# Side-chain swaps in an antibody Fv against Bombyx mori TDRD12

A site on the putative ATP-dependent RNA helicase TDRD12 of Bombyx mori poses a mixed chemical problem. Its strands and loops combine charged side chains, which are costly to strip of water, with glycines that offer little beyond backbone. A binder has to fit this uneven surface while compensating for the polar groups it buries.

Target sequence: LSKPKICWSQNKNTVKLKILIAGIEDYKLKIEDRAVAFSANHCDVEYGFKLELYGVVDVNKSRHSNKGQYVLVTMTKLMCRNWLALT

Starting Fv: VH: QVQLVQSGAEVKKPGASVKVSCKAFGYTFTGHWMHWVRQAPGQGLEWVGWINPNEGFTMYAQKFQGRVTMTRDTSISTAYMELSRLRSDDTAVYYCARWDDKWDFGAFDVWGQGTMVTVSS VL: DIQMTQSPSSVSASVGDRVTIACRASQWISSQLNWYQQRPGKAPQLLIYASSSLQSGVPSRFSGSGSGTDFTLTINSLQPEDFATYYCQQEDFLPYTFGGGTKLEIK

Here is the predicted structure of the unmutated complex.
């Protein structure tokens, strides 16, 4: 199971995660209050990961979208403070 | 200084193919994705697809799948769009447009001058 | 696909007027909305990205606002060079889609 490259950024209110896999047509992404899981089949390669997050996110105010160059995950923090790391 | 320069106008018959070129100047060609957008006379803008010039990966709008091929030659900083089995409703100006990725937002910040493709019997 | 609806389809105005153009998305796109200007016979040019961020070199009389599904482009104190067609474009999901355009004509 291949793990795609990821990068992230934050402010006090949000954590954003870029899943750097280009040209993907279908993927599955599940955001939980302290985890995010991704899976996809792309060009006959199976990709996936699950991250246990540093802090807690508000699932109902979190989203993801396919931007073509990457999948962007935007997670709203439950507590407005900077995280020390993604996980 | 950043500029996209496209090949000249084409007149084609139905059933033929056309290949439009787009040469990039003033930036690192492989550092930005290239998109193609078309505009029929008197009409709005329609996205055709993109190419990753570094790796050559492409994605096409569903209506063009099977008829469009996007390629590039990184040695001359040039992108290409080929559209086959032309129909009269493919008559349009075809633009290449550079995608500017601002991390979580993006936009077409530089456009070629456009290439008119006329399909007529 | 996300459908983008612009209104009005055309507007007549005079130099110095304030003009407002609306764009509505068929689903929530947060602030993933761009505006382009196309002068007759020319390629489109980027005006506004991220709903309200002014592209470098664009005059401050242009402004954008909105989030979610409803967006507005405003031109304050219209100039002769502003007579053009304006397009909104969503960049939230592929395929990227454009509004039908708003033609701004001199009165």
């Amino acid at each position: 199971l291949s793990k795609p490259k990821i990068c992230w950024s934050q402010n006090k209110n949000t954590v954003k995660l870029k899943i750097l896999i280009a040209g993907i047509e279908d993927y599955k992404l599940k955001i939980e209050d302290r985890a995010v899981a991704f899976s996809a089949n792309h060009c006959d390669v199976e990709y996936g990961f699950k991250l246990e997050l540093y802090g807690v996110v508000d699932v109902n105010k979190s989203r993801h979208s396919n931007k073509g160059q990457y999948v962007l995950v935007t997670m709203t923090k439950l507590m407005c403070r900077n995280w020390l790391a993604l996980t | 200084q950043v500029q996209l320069v496209q090949s000249g106008a084409e007149v084609k018959k139905p059933g033929a193919s056309v290949k439009v070129s787009c040469k990039a100047f003033g930036y690192t060609f492989t550092g930005h994705w290239m998109h193609w957008v078309r505009q029929a006379p008197g009409q709005g803008l329609e996205w055709v697809g993109w190419i990753n010039p570094n790796e050559g990966f492409t994605m096409y709008a569903q209506k063009f799948q099977g008829r469009v091929t996007m390629t590039r030659d990184t040695s001359i900083s040039t992108a290409y769009m080929e559209l086959s089995r032309l129909r009269s409703d493919d008559t349009a100006v075809y633009y290449c447009a550079r995608w500017d990725d601002k991390w979580d937002f993006g936009a077409f910040d530089v456009w070629g001058q456009g290439t008119m493709v006329t399909v007529s019997s | 696909d996300i459908q983008m609806t612009q209104s009005p389809s055309s507007v007549s105005a005079s130099v110095g007027d304030r003009v407002t153009i609306a764009c509505r998305a068929s689903q929530w796109i947060s602030s993933q909305l761009n505006w382009y200007q196309q002068r007759p016979g020319k390629a489109p040019q980027l005006l506004i990205y991220a709903s309200s961020s002014l592209q470098s070199g664009v005059p401050s009389r242009f402004s954008g606002s909105g989030s979610g599904t409803d967006f507005t482009l405003t031109i304050n104190s219209l100039q002769p060079e502003d007579f053009a067609t304006y397009y909104c474009q969503q960049e939230d999901f592929l395929p990227y889609t454009f509004g039908g355009g708003t033609k701004l004509e001199i009165k």

HC and LC mark residues of the antibody's heavy and light chains, and residues without a prefix belong to the target. Numbering is sequential along each chain and follows no antibody scheme. All structures and outcomes here are computed, not measured. Each variant is ranked against the parent sequence, the best design up to that point.

(1) LC D92Q, in CDR-L3, ranks worse than the starting design and is dropped. The swap replaces a carboxylate with a longer, neutral amide. Neither design can be placed reliably on the target, so contacts cannot explain the difference.

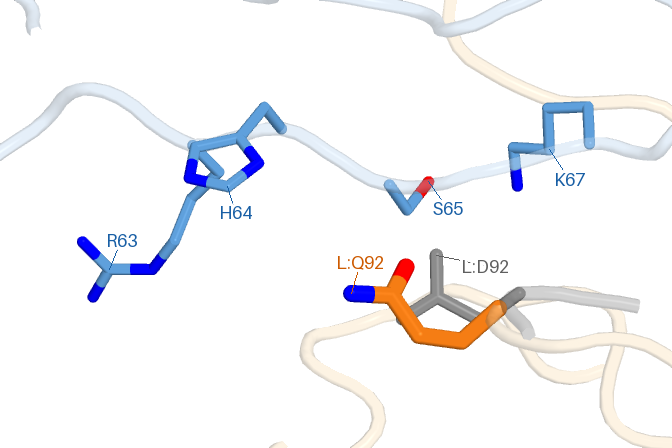
LC D92Q near R63, H64, S65 and K67, with the old side chain in gray, the new one in orange and target residues in blue. The close-ups each come from a single predicted structure, whose polar contacts are dashed; the description keeps to bonds found in a majority of the models.

(2) HC D104K, in CDR-H3, gives a predicted loss, and the aspartate stays. The binding geometry is again uncertain. Reversing the charge may be unfavorable near the target's lysines, but that inference rests on chemistry alone.

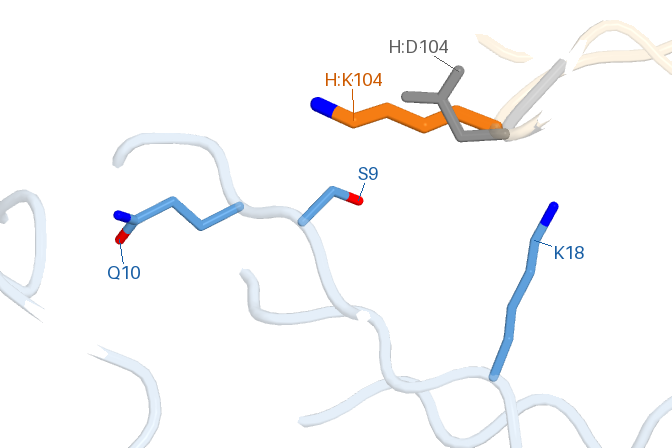
HC D104K with S9, Q10 and K18, the old binder overlaid on the new pose.

(3) With LC F93W, in CDR-L3, computed binding goes up sharply. The Fv now adopts a well-defined pose, in which LC W93 lies against S65 and N66. The larger indole plausibly covers this stretch of strand more fully than a phenyl ring can. This variant becomes the parent sequence.

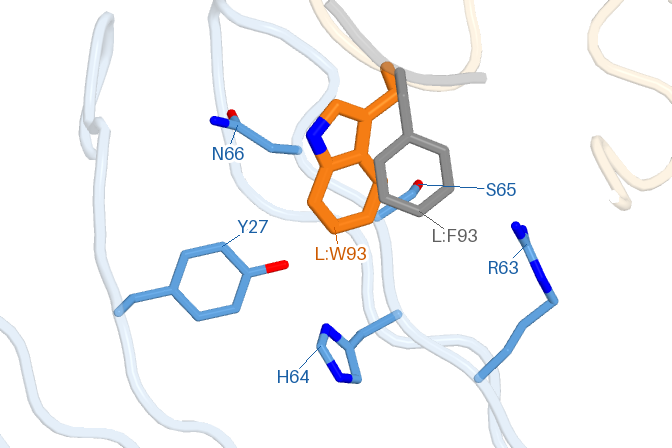
LC F93W with Y27, R63, H64, S65 and N66.

(4) LC D92S ranks far worse and is not kept. In the parent sequence, LC D92 forms a salt bridge with R63 and hydrogen bonds to S65, including through backbone. With serine, the complex has no dependable geometry. Both serine and the earlier glutamine remove the negative charge, which suggests that pairing with R63 matters.

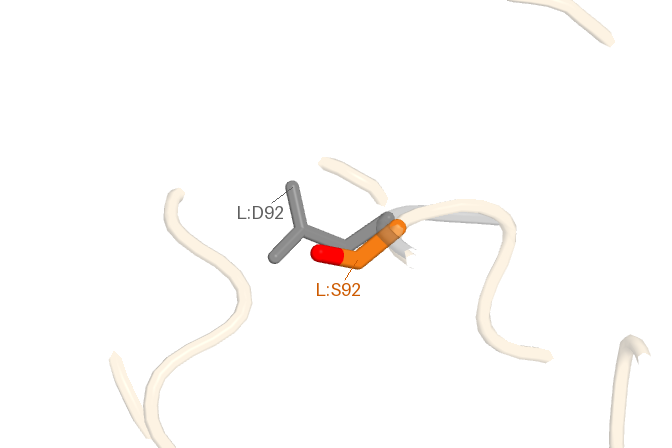
LC D92S, with the old binder superimposed on the new pose.

(5) HC D104T and HC F105W together are expected to reduce affinity, so neither is carried forward. HC D104 forms a salt bridge with K16. Threonine preserves the packing against K16 and L72 and the backbone hydrogen bond to K67, but replaces the salt bridge with a hydrogen bond. HC W105, like the phenylalanine before it, only grazes the target. The lost charge pair is a plausible cause, although the swaps are not separated and contacts at HC W50 and HC W103 also change.

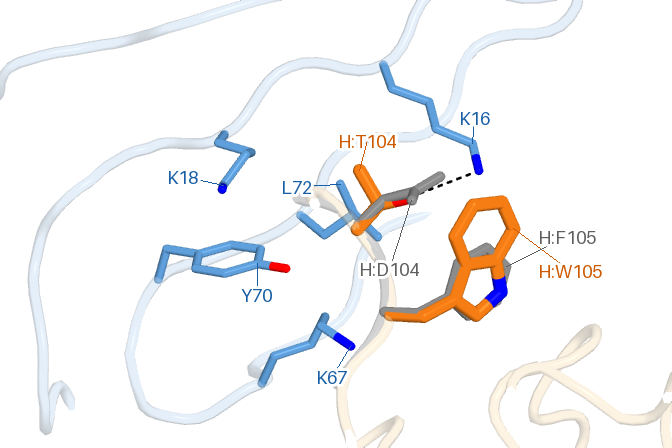
HC D104T and HC F105W with K16, K18, K67, Y70 and L72.

(6) LC Q32Y with LC L94F yields a predicted gain, and both enter the parent sequence. In CDR-L1, LC Q32 scarcely reaches K67, whereas tyrosine rests against K67 and L72. LC F94 retains leucine's main-chain hydrogen bond with N66 and its contact with G68, and adds packing against N66. HC W50 meanwhile shifts from G23 to Q69. Both new rings appear to fill space at the interface, but their contributions cannot be told apart.

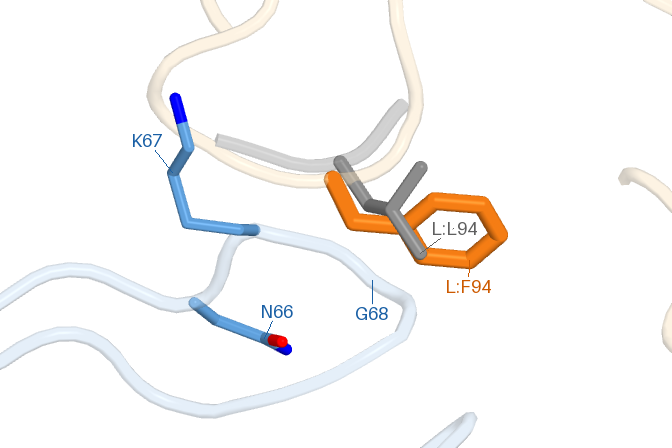
LC L94F beside N66, K67 and G68.

(7) HC D101T with LC F94Q leaves computed binding about the same, and the parent sequence stands. In CDR-H3, the salt bridge from HC D101 to K18 gives way to a glancing contact between threonine and Q69. LC Q94 keeps the main-chain bond with N66 and lies along K67 and G68. Nearby, HC W50 moves toward A22 and G23, and HC D104 gains a backbone hydrogen bond to Y70. Neither the K18 salt bridge nor the phenyl ring seems essential, though gains and losses may cancel.

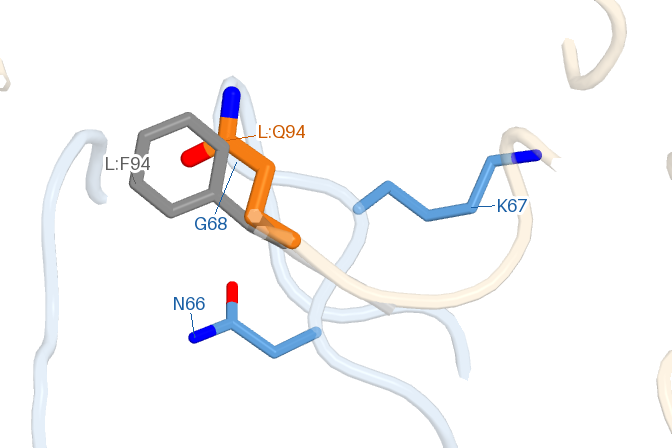
LC F94Q beside N66, K67 and G68.

(8) LC Y32W brings a large predicted loss, so tyrosine is retained. Where tyrosine sits firmly against K67 and L72, tryptophan only brushes them, along with R63 and S65. LC D92 also loses its backbone hydrogen bond to S65, and HC W50 trades G68 and Q69 for A22 and G23. The indole is probably too bulky or poorly shaped for this space, disturbing the fit around it.

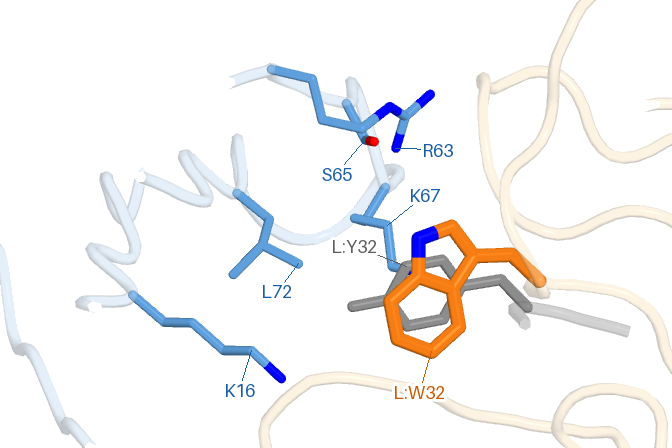
LC Y32W among K16, R63, S65, K67 and L72.

(9) Combining HC W50H with LC I29Y sends computed binding steeply down, and both are discarded. In the parent sequence, HC W50 of CDR-H2 covers G68 and Q69, while LC I29 of CDR-L1 has only marginal contact with R63. The variant cannot be positioned with confidence. Histidine may cover too little of the target loop, or tyrosine may distort CDR-L1, or both.

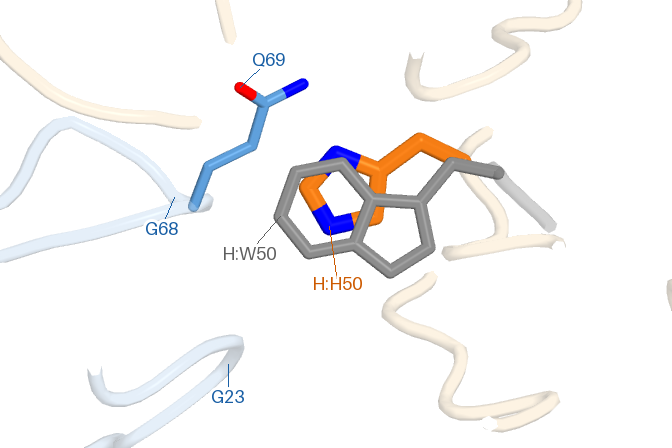
HC W50H with G23, G68 and Q69.

(10) HC M59K with HC D101E is expected to enhance affinity, and the pair joins the parent sequence. In CDR-H2, HC M59 simply rests on G23. Lysine hydrogen bonds to the G23 backbone and lies against E25, forming a salt bridge with it. HC E101 gives up aspartate's salt bridge to K18 in exchange for packing and a hydrogen bond with Y70, and HC W50 picks up contact with G23. The new charge pair is an attractive explanation, but neither swap is tested alone.

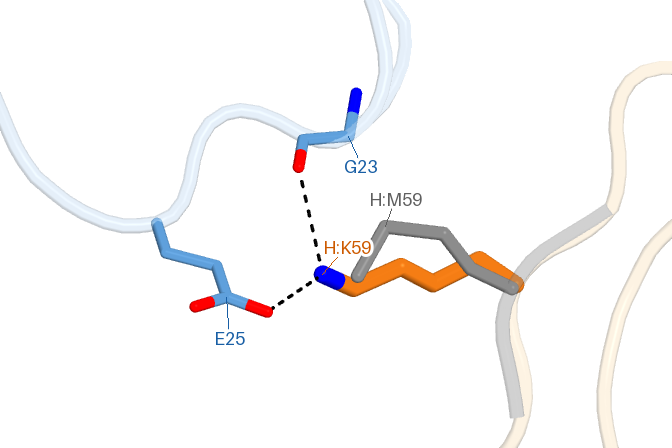
HC M59K next to G23 and E25.

(11) HC W33T with HC E101V ranks about level with the parent sequence and is not adopted. HC W33, in CDR-H1, contacts A22 and Q69. Threonine loses A22 but stays against Q69 and hydrogen bonds to it. Valine forfeits glutamate's hydrogen bond to Y70 and merely skims the target. HC D104 gains packing against K16 and a backbone hydrogen bond to Y70, which may offset these losses.

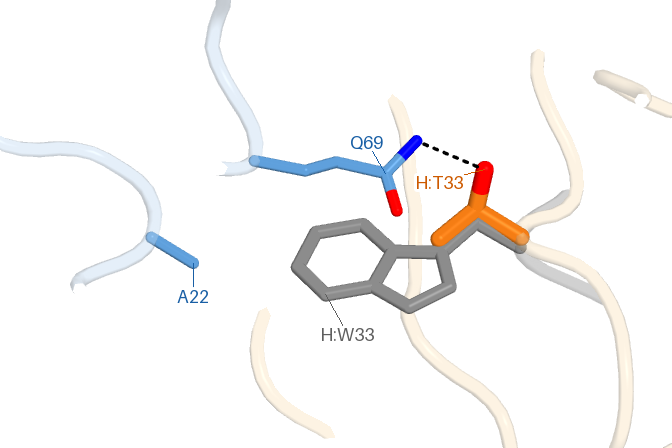
HC W33T next to A22 and Q69.

(12) The variant carrying HC W103L and LC F94R ranks far worse and is set aside. In the parent sequence, HC W103 of CDR-H3 spreads across C7, W8, S9, K16 and K18, with backbone hydrogen bonds to K18 and Y70, while LC F94 lies against N66 and G68. No reliable pose remains after the swaps. Leucine probably cannot span the surface that the indole covers, and arginine adds positive charge near an already basic region. Either could account for the result.

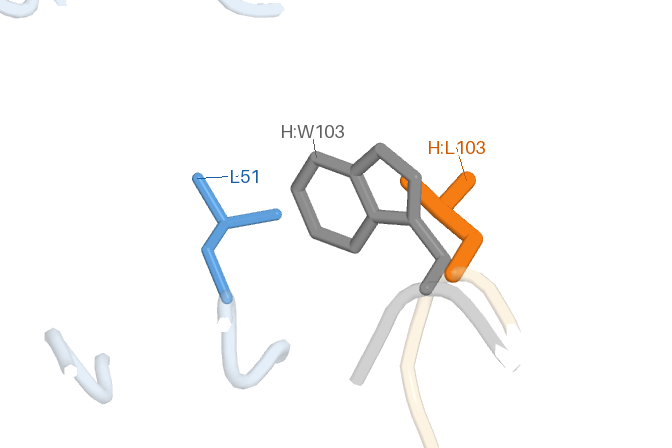
HC W103L with target residue L51, the old binder overlaid on the new pose.

(13) HC K59M with HC W103H produces a large predicted loss, leaving the parent sequence unchanged. The swaps remove both the partner of E25 and the broad indole, and the model no longer settles on a clear pose. Earlier designs with HC M59 do have a defined pose, so suspicion falls mainly on the smaller, more polar HC H103. This agrees with variant 12, although neither isolates that position.

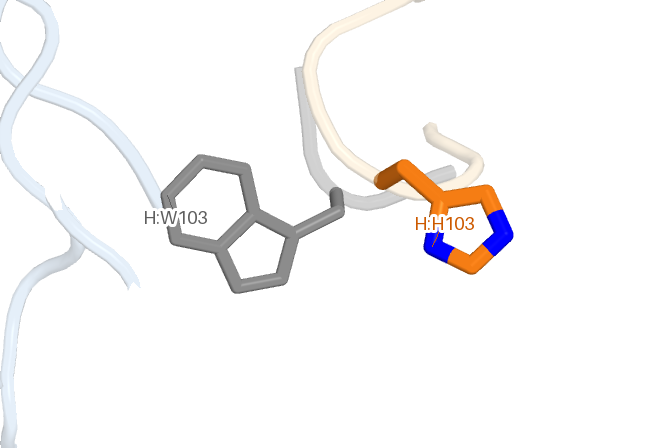
HC W103H, with the old binder superimposed on the new pose.

(14) LC D92S with LC Y96D is expected to reduce affinity greatly, and neither swap is kept. Serine makes backbone hydrogen bonds with S65 and N66 but loses the R63 salt bridge. In CDR-L3, LC Y96 hydrogen bonds to the K67 backbone, whereas the shorter aspartate makes no lasting contact. The pose shifts, bringing HC W103 onto Q10 and N11 and taking HC W50 off G23 and G68. Since LC D92S alone gives a large predicted loss in variant 4, the separate cost of LC Y96D is unknown.

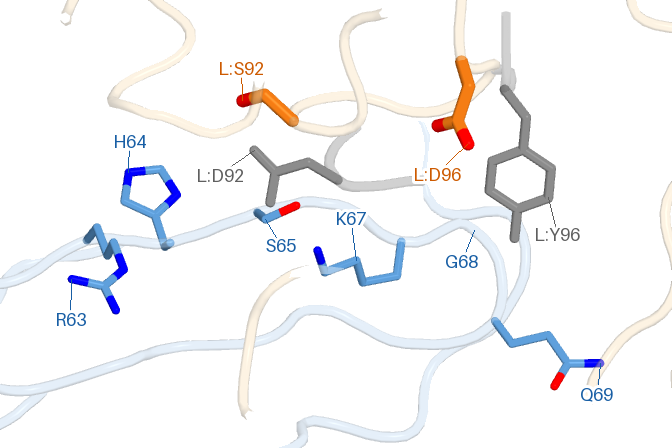
LC D92S and LC Y96D with R63, H64, S65, K67, G68 and Q69.

The best design overall is variant 10, which carries LC Q32Y, LC F93W, LC L94F, HC M59K and HC D101E. It ranks far better than the start and has a confidently predicted interface.

Final Fv: VH: QVQLVQSGAEVKKPGASVKVSCKAFGYTFTGHWMHWVRQAPGQGLEWVGWINPNEGFTKYAQKFQGRVTMTRDTSISTAYMELSRLRSDDTAVYYCARWDEKWDFGAFDVWGQGTMVTVSS VL: DIQMTQSPSSVSASVGDRVTIACRASQWISSYLNWYQQRPGKAPQLLIYASSSLQSGVPSRFSGSGSGTDFTLTINSLQPEDFATYYCQQEDWFPYTFGGGTKLEIK

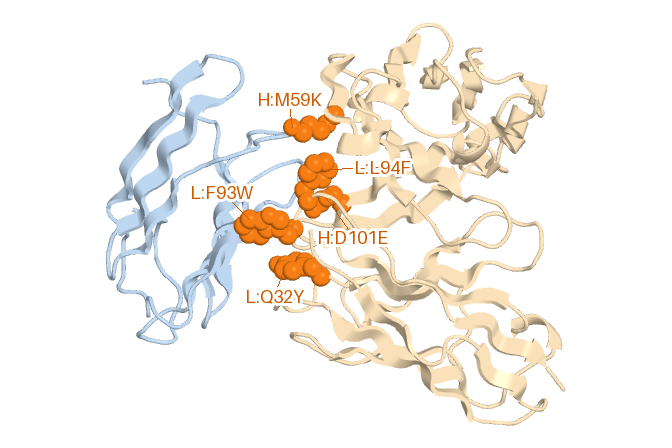
The final complex, with the target in pale blue, the binder in pale orange and side chains that differ from the start as orange spheres.

The predictions favor a binder that covers this site with well-fitted aromatic rings and pairs selected charges. The clearest evidence comes from single swaps, which support tryptophan at LC 93 against H64, S65 and N66, aspartate at LC 92 for R63 and S65, and tyrosine over tryptophan at LC 32 against K67 and L72.

Paired swaps give less direct support to tryptophan at HC 103 across the strands bearing C7 to S9, K16 and K18, and to tryptophan at HC 50 over G23 and G68. They likewise point to aspartate at HC 104 for K16 and lysine at HC 59 for E25. In the final model, K67 is also held by a salt bridge from LC E91 and by a hydrogen bond from LC Y96 to its backbone. HC 33, HC 101 and LC 94 appear more tolerant, at least in the combinations that rank level.

The changes to avoid are removing the negative charge at LC 92 or HC 104, shrinking the rings at HC 50 or HC 103, and enlarging the ring at LC 32. Ring size has to suit the position: tryptophan gives a large predicted gain at LC 93 and a large predicted loss at LC 32.